# A nanobody against a DUF4440 protein

A phenylalanine ends the target chain shown here, bringing an aromatic ring to a site of strands, loops and a glutamate-rich helix. The target is a DUF4440 domain-containing protein from Strongyloidea, possibly just one domain of it, and the binder is a nanobody.

Target sequence: MSSSEDAKSILKPILDEYSKALDDGDCDKAAEFYHPDSVLITTGRRCVYGRDEIKKELMEFDEIMGKTTTELSEEHYRMTGDYVIFSADFETTTENVGVIRGAFTQIWKKFGEKYLIIHDMF

Starting nanobody: QVQLQESGGGLVQAGGSLRLSCAASGSISRINAMGWYRQAPGKQREFVAISFQSIENYAGSVKGRFTISRDNAKNTVYLQMNSLEPEDTAVYYCNVFDDFEFYWGQGTQVTVSA

The predicted pose of the binder on its target:
Amino acid sequence: MSSSEDAKSILKPILDEYSKALDDGDCDKAAEFYHPDSVLITTGRRCVYGRDEIKKELMEFDEIMGKTTTELSEEHYRMTGDYVIFSADFETTTENVGVIRGAFTQIWKKFGEKYLIIHDMF
Amino acid sequence: QVQLQESGGGLVQAGGSLRLSCAASGSISRINAMGWYRQAPGKQREFVAISFQSIENYAGSVKGRFTISRDNAKNTVYLQMNSLEPEDTAVYYCNVFDDFEFYWGQGTQVTVSA
């Protein structure tokens, strides 16, 4: 198993790009980080399957929240084989609905030279 | 098209409580979010509270005093307003997000006397 520092060095640059796309409301770009067969699980037990439906969910969040700025804390990275498990607390300052706080866990998997989200829960 | 009917506003003394209601009707697809905004005379409309998915969030000025809730069977959102202050005086608007469209109610007046 790779160390937590090795996992972070691999995933953090990718996470930063993904997070910027979300904050910019660039849902086309943000959706590209999801595997075609990925799932998004939201609190309240909603499960969304597939990149296209996940993109629709991201678009809805963007419409509701408006422009956002997100800060992460309590970042934890764990790597096993081709998988990186990432969890963090978030604080998202939104244009429309105040400051939202929560936690999330993502599972990223390597496909060739790229890592893609296969499971996203928050 | 979704139509919104707010109720529950009125005049109350400082420290008192009110409960606002907003019922959505019409051509409803699936409501993603329901919330409350307010506008005091001469000020811009400001966020009060929202419920979307499992998330409930509040403006800092009302957190701890106001509670949002929903009855999904009735497509109705509520705002329980406790410990009211004169600064809470405003027209309160219901806002609903359904299938990428925002709908607004006509507003209900809340007046808090000192």

Numbering runs sequentially along each chain, not by an antibody scheme. All structures and binding effects here are calculated, and only experiments could confirm them.

At the start, the binder's CDR1 loop meets target Glu60 and Ile64. CDR2 reaches from target Thr42 and Thr43 to Val97 and Ile100, while CDR3 lays phenylalanines along the helix. Each mutant is built from the working design, the best so far, and compared with it.

## N32L, F52I and N57T

What happens with N32L in CDR1 plus F52I and N57T in CDR2? Predicted affinity is much lower, and the mutant has no reliable pose. Binder Asn32 hydrogen-bonds to target Glu60, Phe52 covers Ile64, Met65 and Ile100, and Asn57 bonds to the backbone of Val97 and Val99. With all three changed, the blame cannot be assigned.

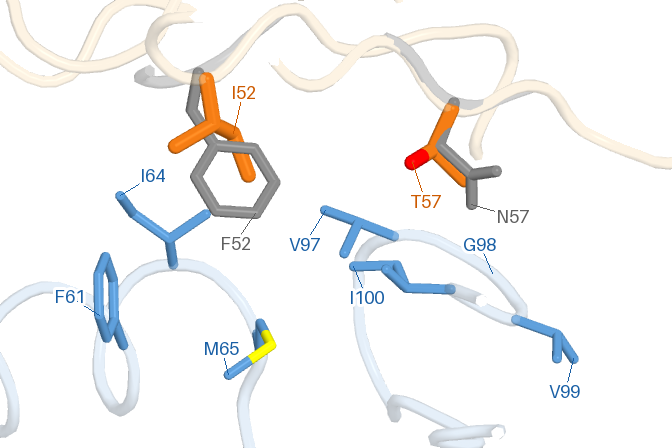
F52I and N57T overlaid on the earlier pose near target Ile64, Val97 and Ile100, with old side chains gray, new ones orange and target residues blue. Each close-up shows one of several predicted models, with close polar atoms joined by dashes; the text follows the consensus of the predictions, so the two can differ.

## R30Q and F52A

How do R30Q in CDR1 and F52A fare? Computed binding goes down. Gln30 avoids the like-charge pairing of binder Arg30 with target Arg46 but finds no steady partner. The pose shifts, and Ala52 touches only target Val97. A methyl group probably cannot replace a ring on the hydrophobic patch.

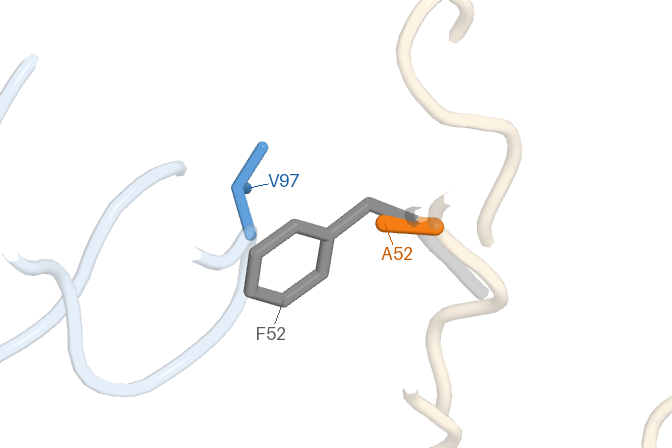
F52A beside target Val97, with the old binder overlaid on the new pose.

## I50W and S54G

What about I50W and S54G, both in CDR2? The pair ranks far worse, with no dependable model of the complex. Binder Ile50 rests on target Val97, where tryptophan may be too bulky. Glycine also removes the hydroxyl that Ser54 offers to the backbone of target Thr43.

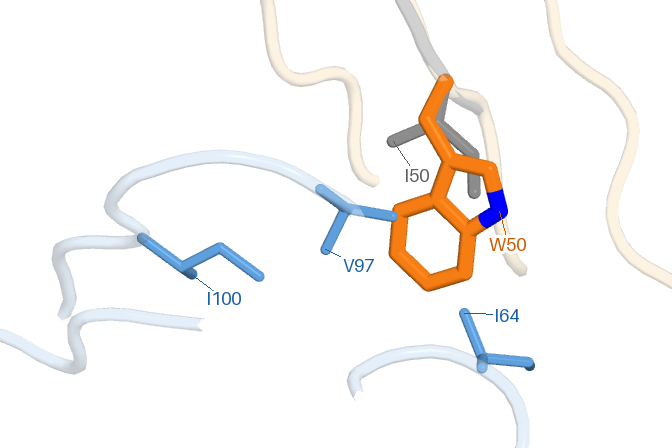
I50W overlaid on the earlier pose near target Ile64, Val97 and Ile100.

## S54D

And S54D alone? It is predicted to destabilize the complex greatly, leaving the pose unresolved. Serine can donate a hydrogen bond to the target backbone at Thr43, whereas charged aspartate only accepts them. The position may need a donor, or may tolerate charge poorly.

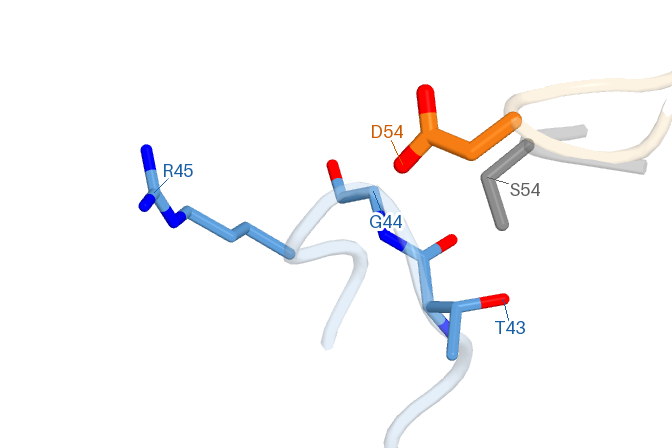
S54D overlaid on the earlier pose beside target Thr43, Gly44 and Arg45.

## N32W and I50M

Where do N32W and I50M lead? Computed binding goes down sharply, and no convincing pose emerges. A large indole replaces the binder asparagine beside target Glu60, and flexible methionine replaces the branched isoleucine on target Val97. Crowding at the helix is plausible, though neither substitution is isolated.

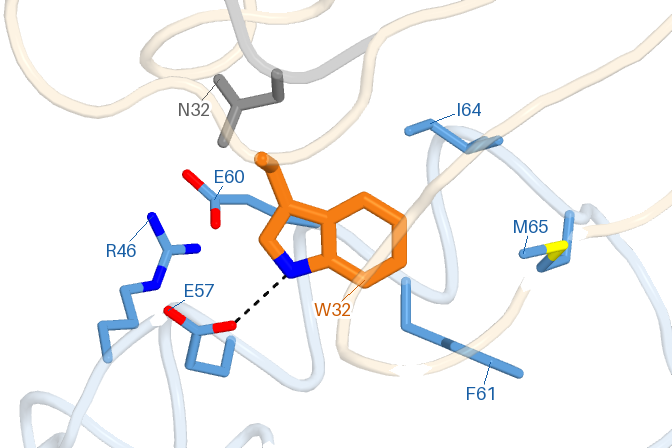
N32W among target Arg46, Glu57, Glu60, Phe61, Ile64 and Met65.

## F52G, F97L and F100V

What if F52G joins F97L and F100V in CDR3? The combination is computed to be unfavorable, and the binder sits differently. Gly52 has no lasting contact. Binder residue 97 leaves target Glu60, Glu63 and Ile64 for Met65, while residue 100 leaves Lys56, Met59 and Glu60 for Phe122. Together, the broad rings seem to hold the original orientation.

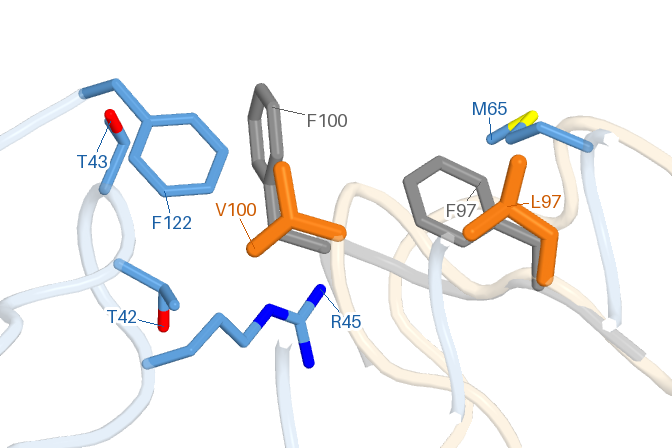
F97L and F100V near target Met65 and Phe122, with the old binder overlaid on the new pose.

## R30Q, A33W and S54H

How does the binder take R30Q, A33W and S54H? Predicted affinity is far lower, and its placement becomes uncertain. Binder Ala33 already touches target Ile64, so tryptophan may not fit. His54 also brings a ring to serine's place against target Thr43, while Gln30 removes a charge near Arg46. Their separate effects are unknown.

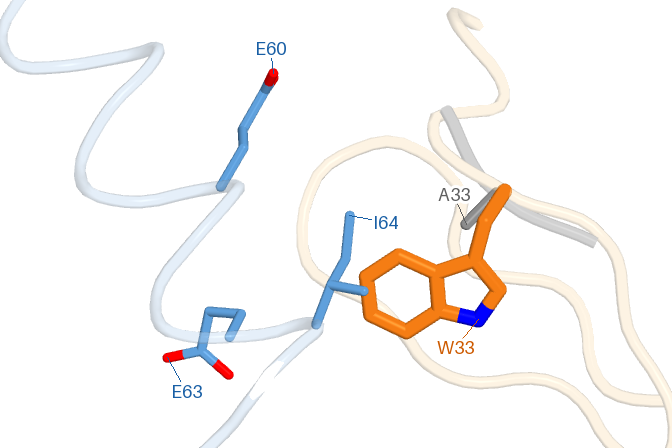
A33W overlaid on the earlier pose beside target Glu60, Glu63 and Ile64.

## R30D and N32H

What do R30D and N32H do in CDR1? Computed binding is essentially unchanged. Asp30 turns repulsion from target Arg46 into a salt bridge. His32 keeps the hydrogen bond to target Glu60 and adds a bond to Glu57 and contact with Ile64. The cost of shedding water may offset these gains. The starting sequence remains the working design.

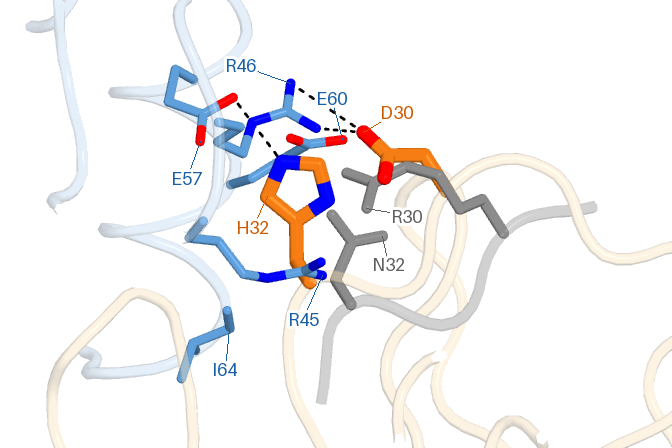
R30D and N32H near target Arg46, Glu57, Glu60 and Ile64.

## Q53A and N57T

What follows from Q53A and N57T in CDR2? Predicted affinity is much higher, and this becomes the working design. Ala53 gives up glutamine's hydrogen bonds to target Thr42 and Glu57 and nestles against Thr42, Phe61 and Phe122. Thr57 keeps the bonds to the backbone of target Val97 and Val99 while adding packing on Val97 and Ile100.

Nearby, binder Ile31 gains a backbone bond to target Arg46, Asn32 reaches Ile64, and Ser54 bonds to the backbone of Phe122, although binder Phe52 loses Ile100. The shorter side chains may let the loop settle closer, with the credit shared.

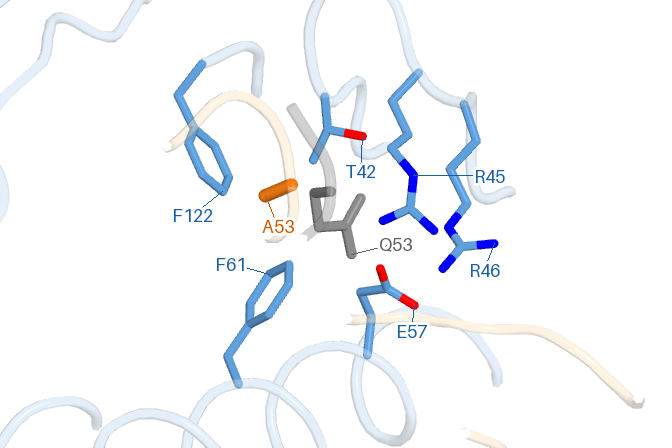
Q53A among target Thr42, Arg45, Arg46, Glu57, Phe61 and Phe122.

## N32A and S54N

How do N32A and S54N fare on this background? They rank far worse, without a trustworthy pose. Ala32 cannot make the side-chain bonds of binder Asn32 to target Glu57 and Glu60, and Asn54 lengthens the residue beside target Thr43 and Phe122. These lost or altered contacts do not reveal whether either substitution would be harmful alone.

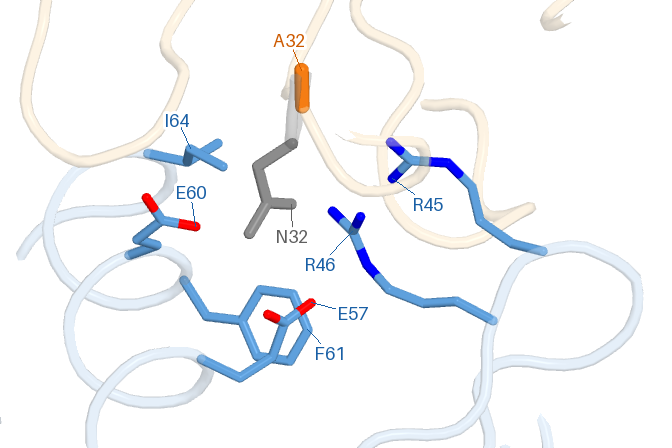
N32A overlaid on the earlier pose near target Arg45, Glu57, Glu60 and Ile64.

## A53P, I55Q and F100N

What comes of A53P, I55Q and F100N? They are predicted to destabilize the complex severely, and no pose is well supported. Proline constrains the binder backbone beside target Phe61 and Phe122. Polar amides replace binder Ile55 on target Ile100 and binder Phe100 on Lys56, Met59 and Glu60. Strain, lost hydrophobic packing or both could be responsible.

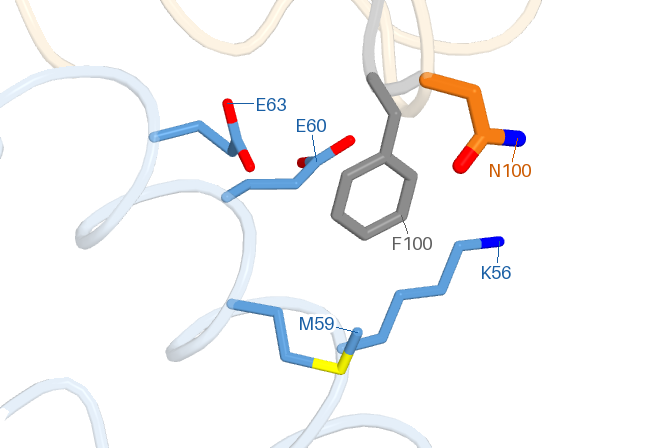
F100N overlaid on the earlier pose beside target Lys56, Met59, Glu60 and Glu63.

## A53Q, T57N and E101K

Suppose A53Q and T57N restore the original CDR2, with E101K in CDR3? Computed binding goes down. Gln53 regains its bond to target Glu57 but leaves Phe61 and Phe122, Asn57 stops packing on Val97, and CDR1 loses contacts with Arg46 and Ile64. Binder residue 101 has no steady partner with either charge, so the reversals are the likelier cause.

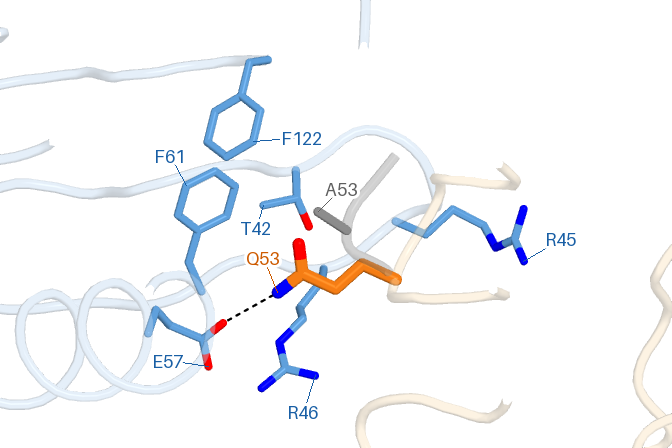
A53Q among target Thr42, Glu57, Phe61 and Phe122.

## I31R and T57V

What is the effect of I31R in CDR1 with T57V? The mutant ranks far worse and cannot be placed with confidence. Binder Ile31 bonds through its backbone to target Arg45 and Arg46, which could repel another arginine. Valine matches threonine's shape but lacks a hydroxyl for the backbone of target Val97 and Val99. Either could be costly.

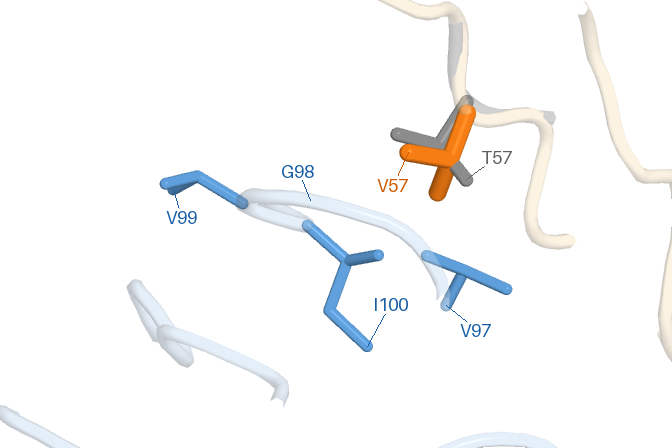
T57V overlaid on the earlier pose beside target Val97, Gly98, Val99 and Ile100.

## S54N, D98V and F102H

What about S54N with D98V and F102H in CDR3? Computed binding goes up, and all three are carried forward. Where serine bonded to the backbone of target Phe122, Asn54 bonds to that of Thr43 as well and packs on Phe122. Binder residue 98 has no steady contact before or after, and residue 102 still only grazes target Glu63.

Binder Ile31, Asn32 and Asp99 lose contacts with target Arg46, Ile64 and Glu60, respectively. The new amide is the most visible gain, but removing a negative charge near an acidic helix could also help.

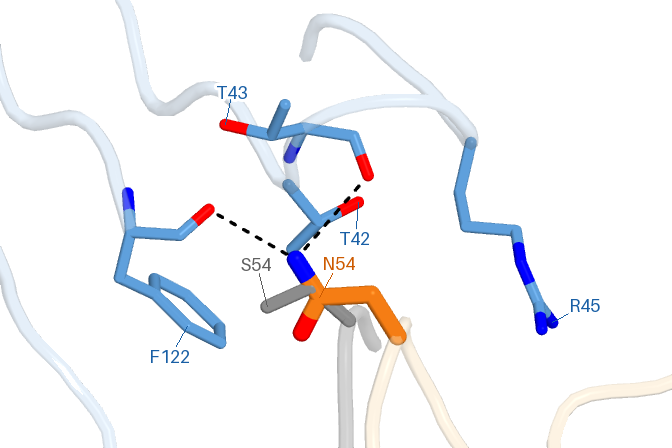
S54N beside target Thr42, Thr43, Arg45 and Phe122.

## A53E, N54S and F97V

How does the working design respond to A53E, N54S and F97V? Predicted affinity is far lower. Glu53 forms a salt bridge with target Arg46, but it approaches the like-charged Glu57 and abandons Phe61 and Phe122. Ser54 merely brushes target Thr43, and Val97 of the binder loses phenylalanine's hold on the helix. A new bond from binder His102 to target Glu63 evidently does not compensate.

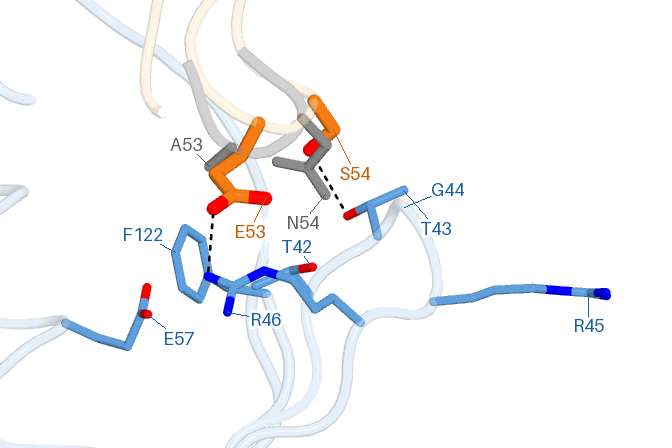
A53E and N54S near target Thr43, Arg46, Glu57 and Phe122.

## N32A

What does N32A do alone? It is computed to be favorable and is kept. Ala32 surrenders the hydrogen bond to target Glu60 and only skims Glu60 and Ile64, while binder Phe52 regains target Ile100. The smaller residue may ease packing nearby.

N32A and S54N together ranked far worse earlier. That mutant lacked D98V and F102H, so the background appears to matter, though the contacts do not show why.

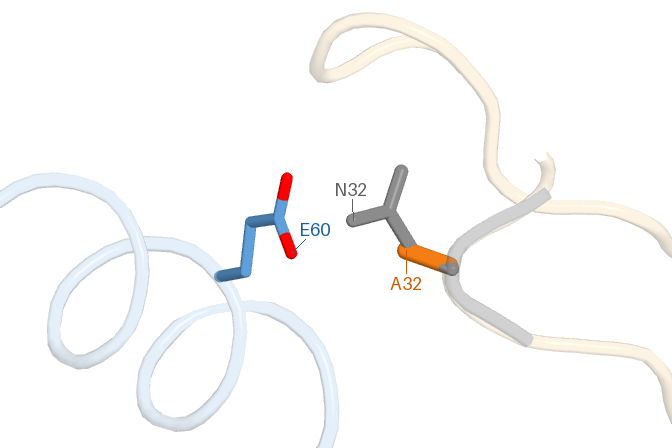
N32A beside target Glu60.

## What this target wants from a binder

The best design carries N32A, Q53A, S54N, N57T, D98V and F102H. It ranks far better than the start, and its interface is modelled with confidence.

Final nanobody: QVQLQESGGGLVQAGGSLRLSCAASGSISRIAAMGWYRQAPGKQREFVAISFANIETYAGSVKGRFTISRDNAKNTVYLQMNSLEPEDTAVYYCNVFVDFEHYWGQGTQVTVSA

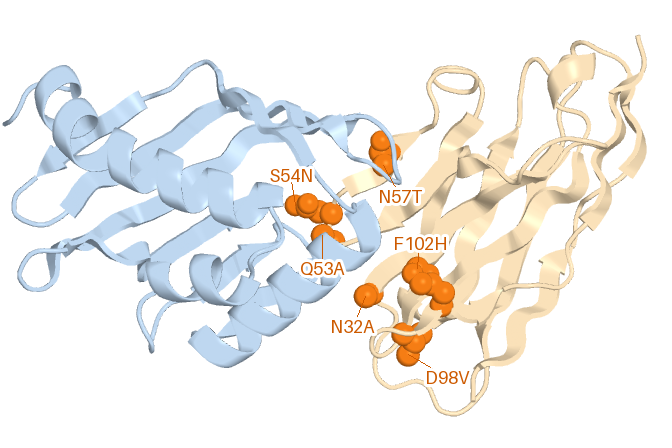
The whole final complex, with the target pale blue, the binder pale orange and side chains that differ from the start as orange spheres.

The predictions favor a closely packed CDR2. Binder Phe52 covers target Phe61, Ile64, Met65 and Ile100, and little Ala53 fits against Thr42, Phe61 and Phe122. Positions 54 and 57 suit neutral hydrogen-bond donors facing target backbone: asparagine at Thr43 and Phe122, and threonine at Val97 and Val99.

Around this core, the models favor keeping hydrophobic binder Phe47, Ile50 and Ile55 on target Val97 and Ile100, and the rings of binder Phe97 and Phe100 on the helix. Alanine suits binder positions 32 and 33 in the final setting.

The predictions argue most directly against aspartate at binder position 54. Combined substitutions also caution against tryptophan at 32, 33 or 50, long polar residues at 53, and shrinking the phenylalanines at 52, 97 and 100. A new salt bridge to target Arg46 accompanies no computed gain in either mutant that forms one, so close packing and backbone hydrogen bonds appear to be the better priorities.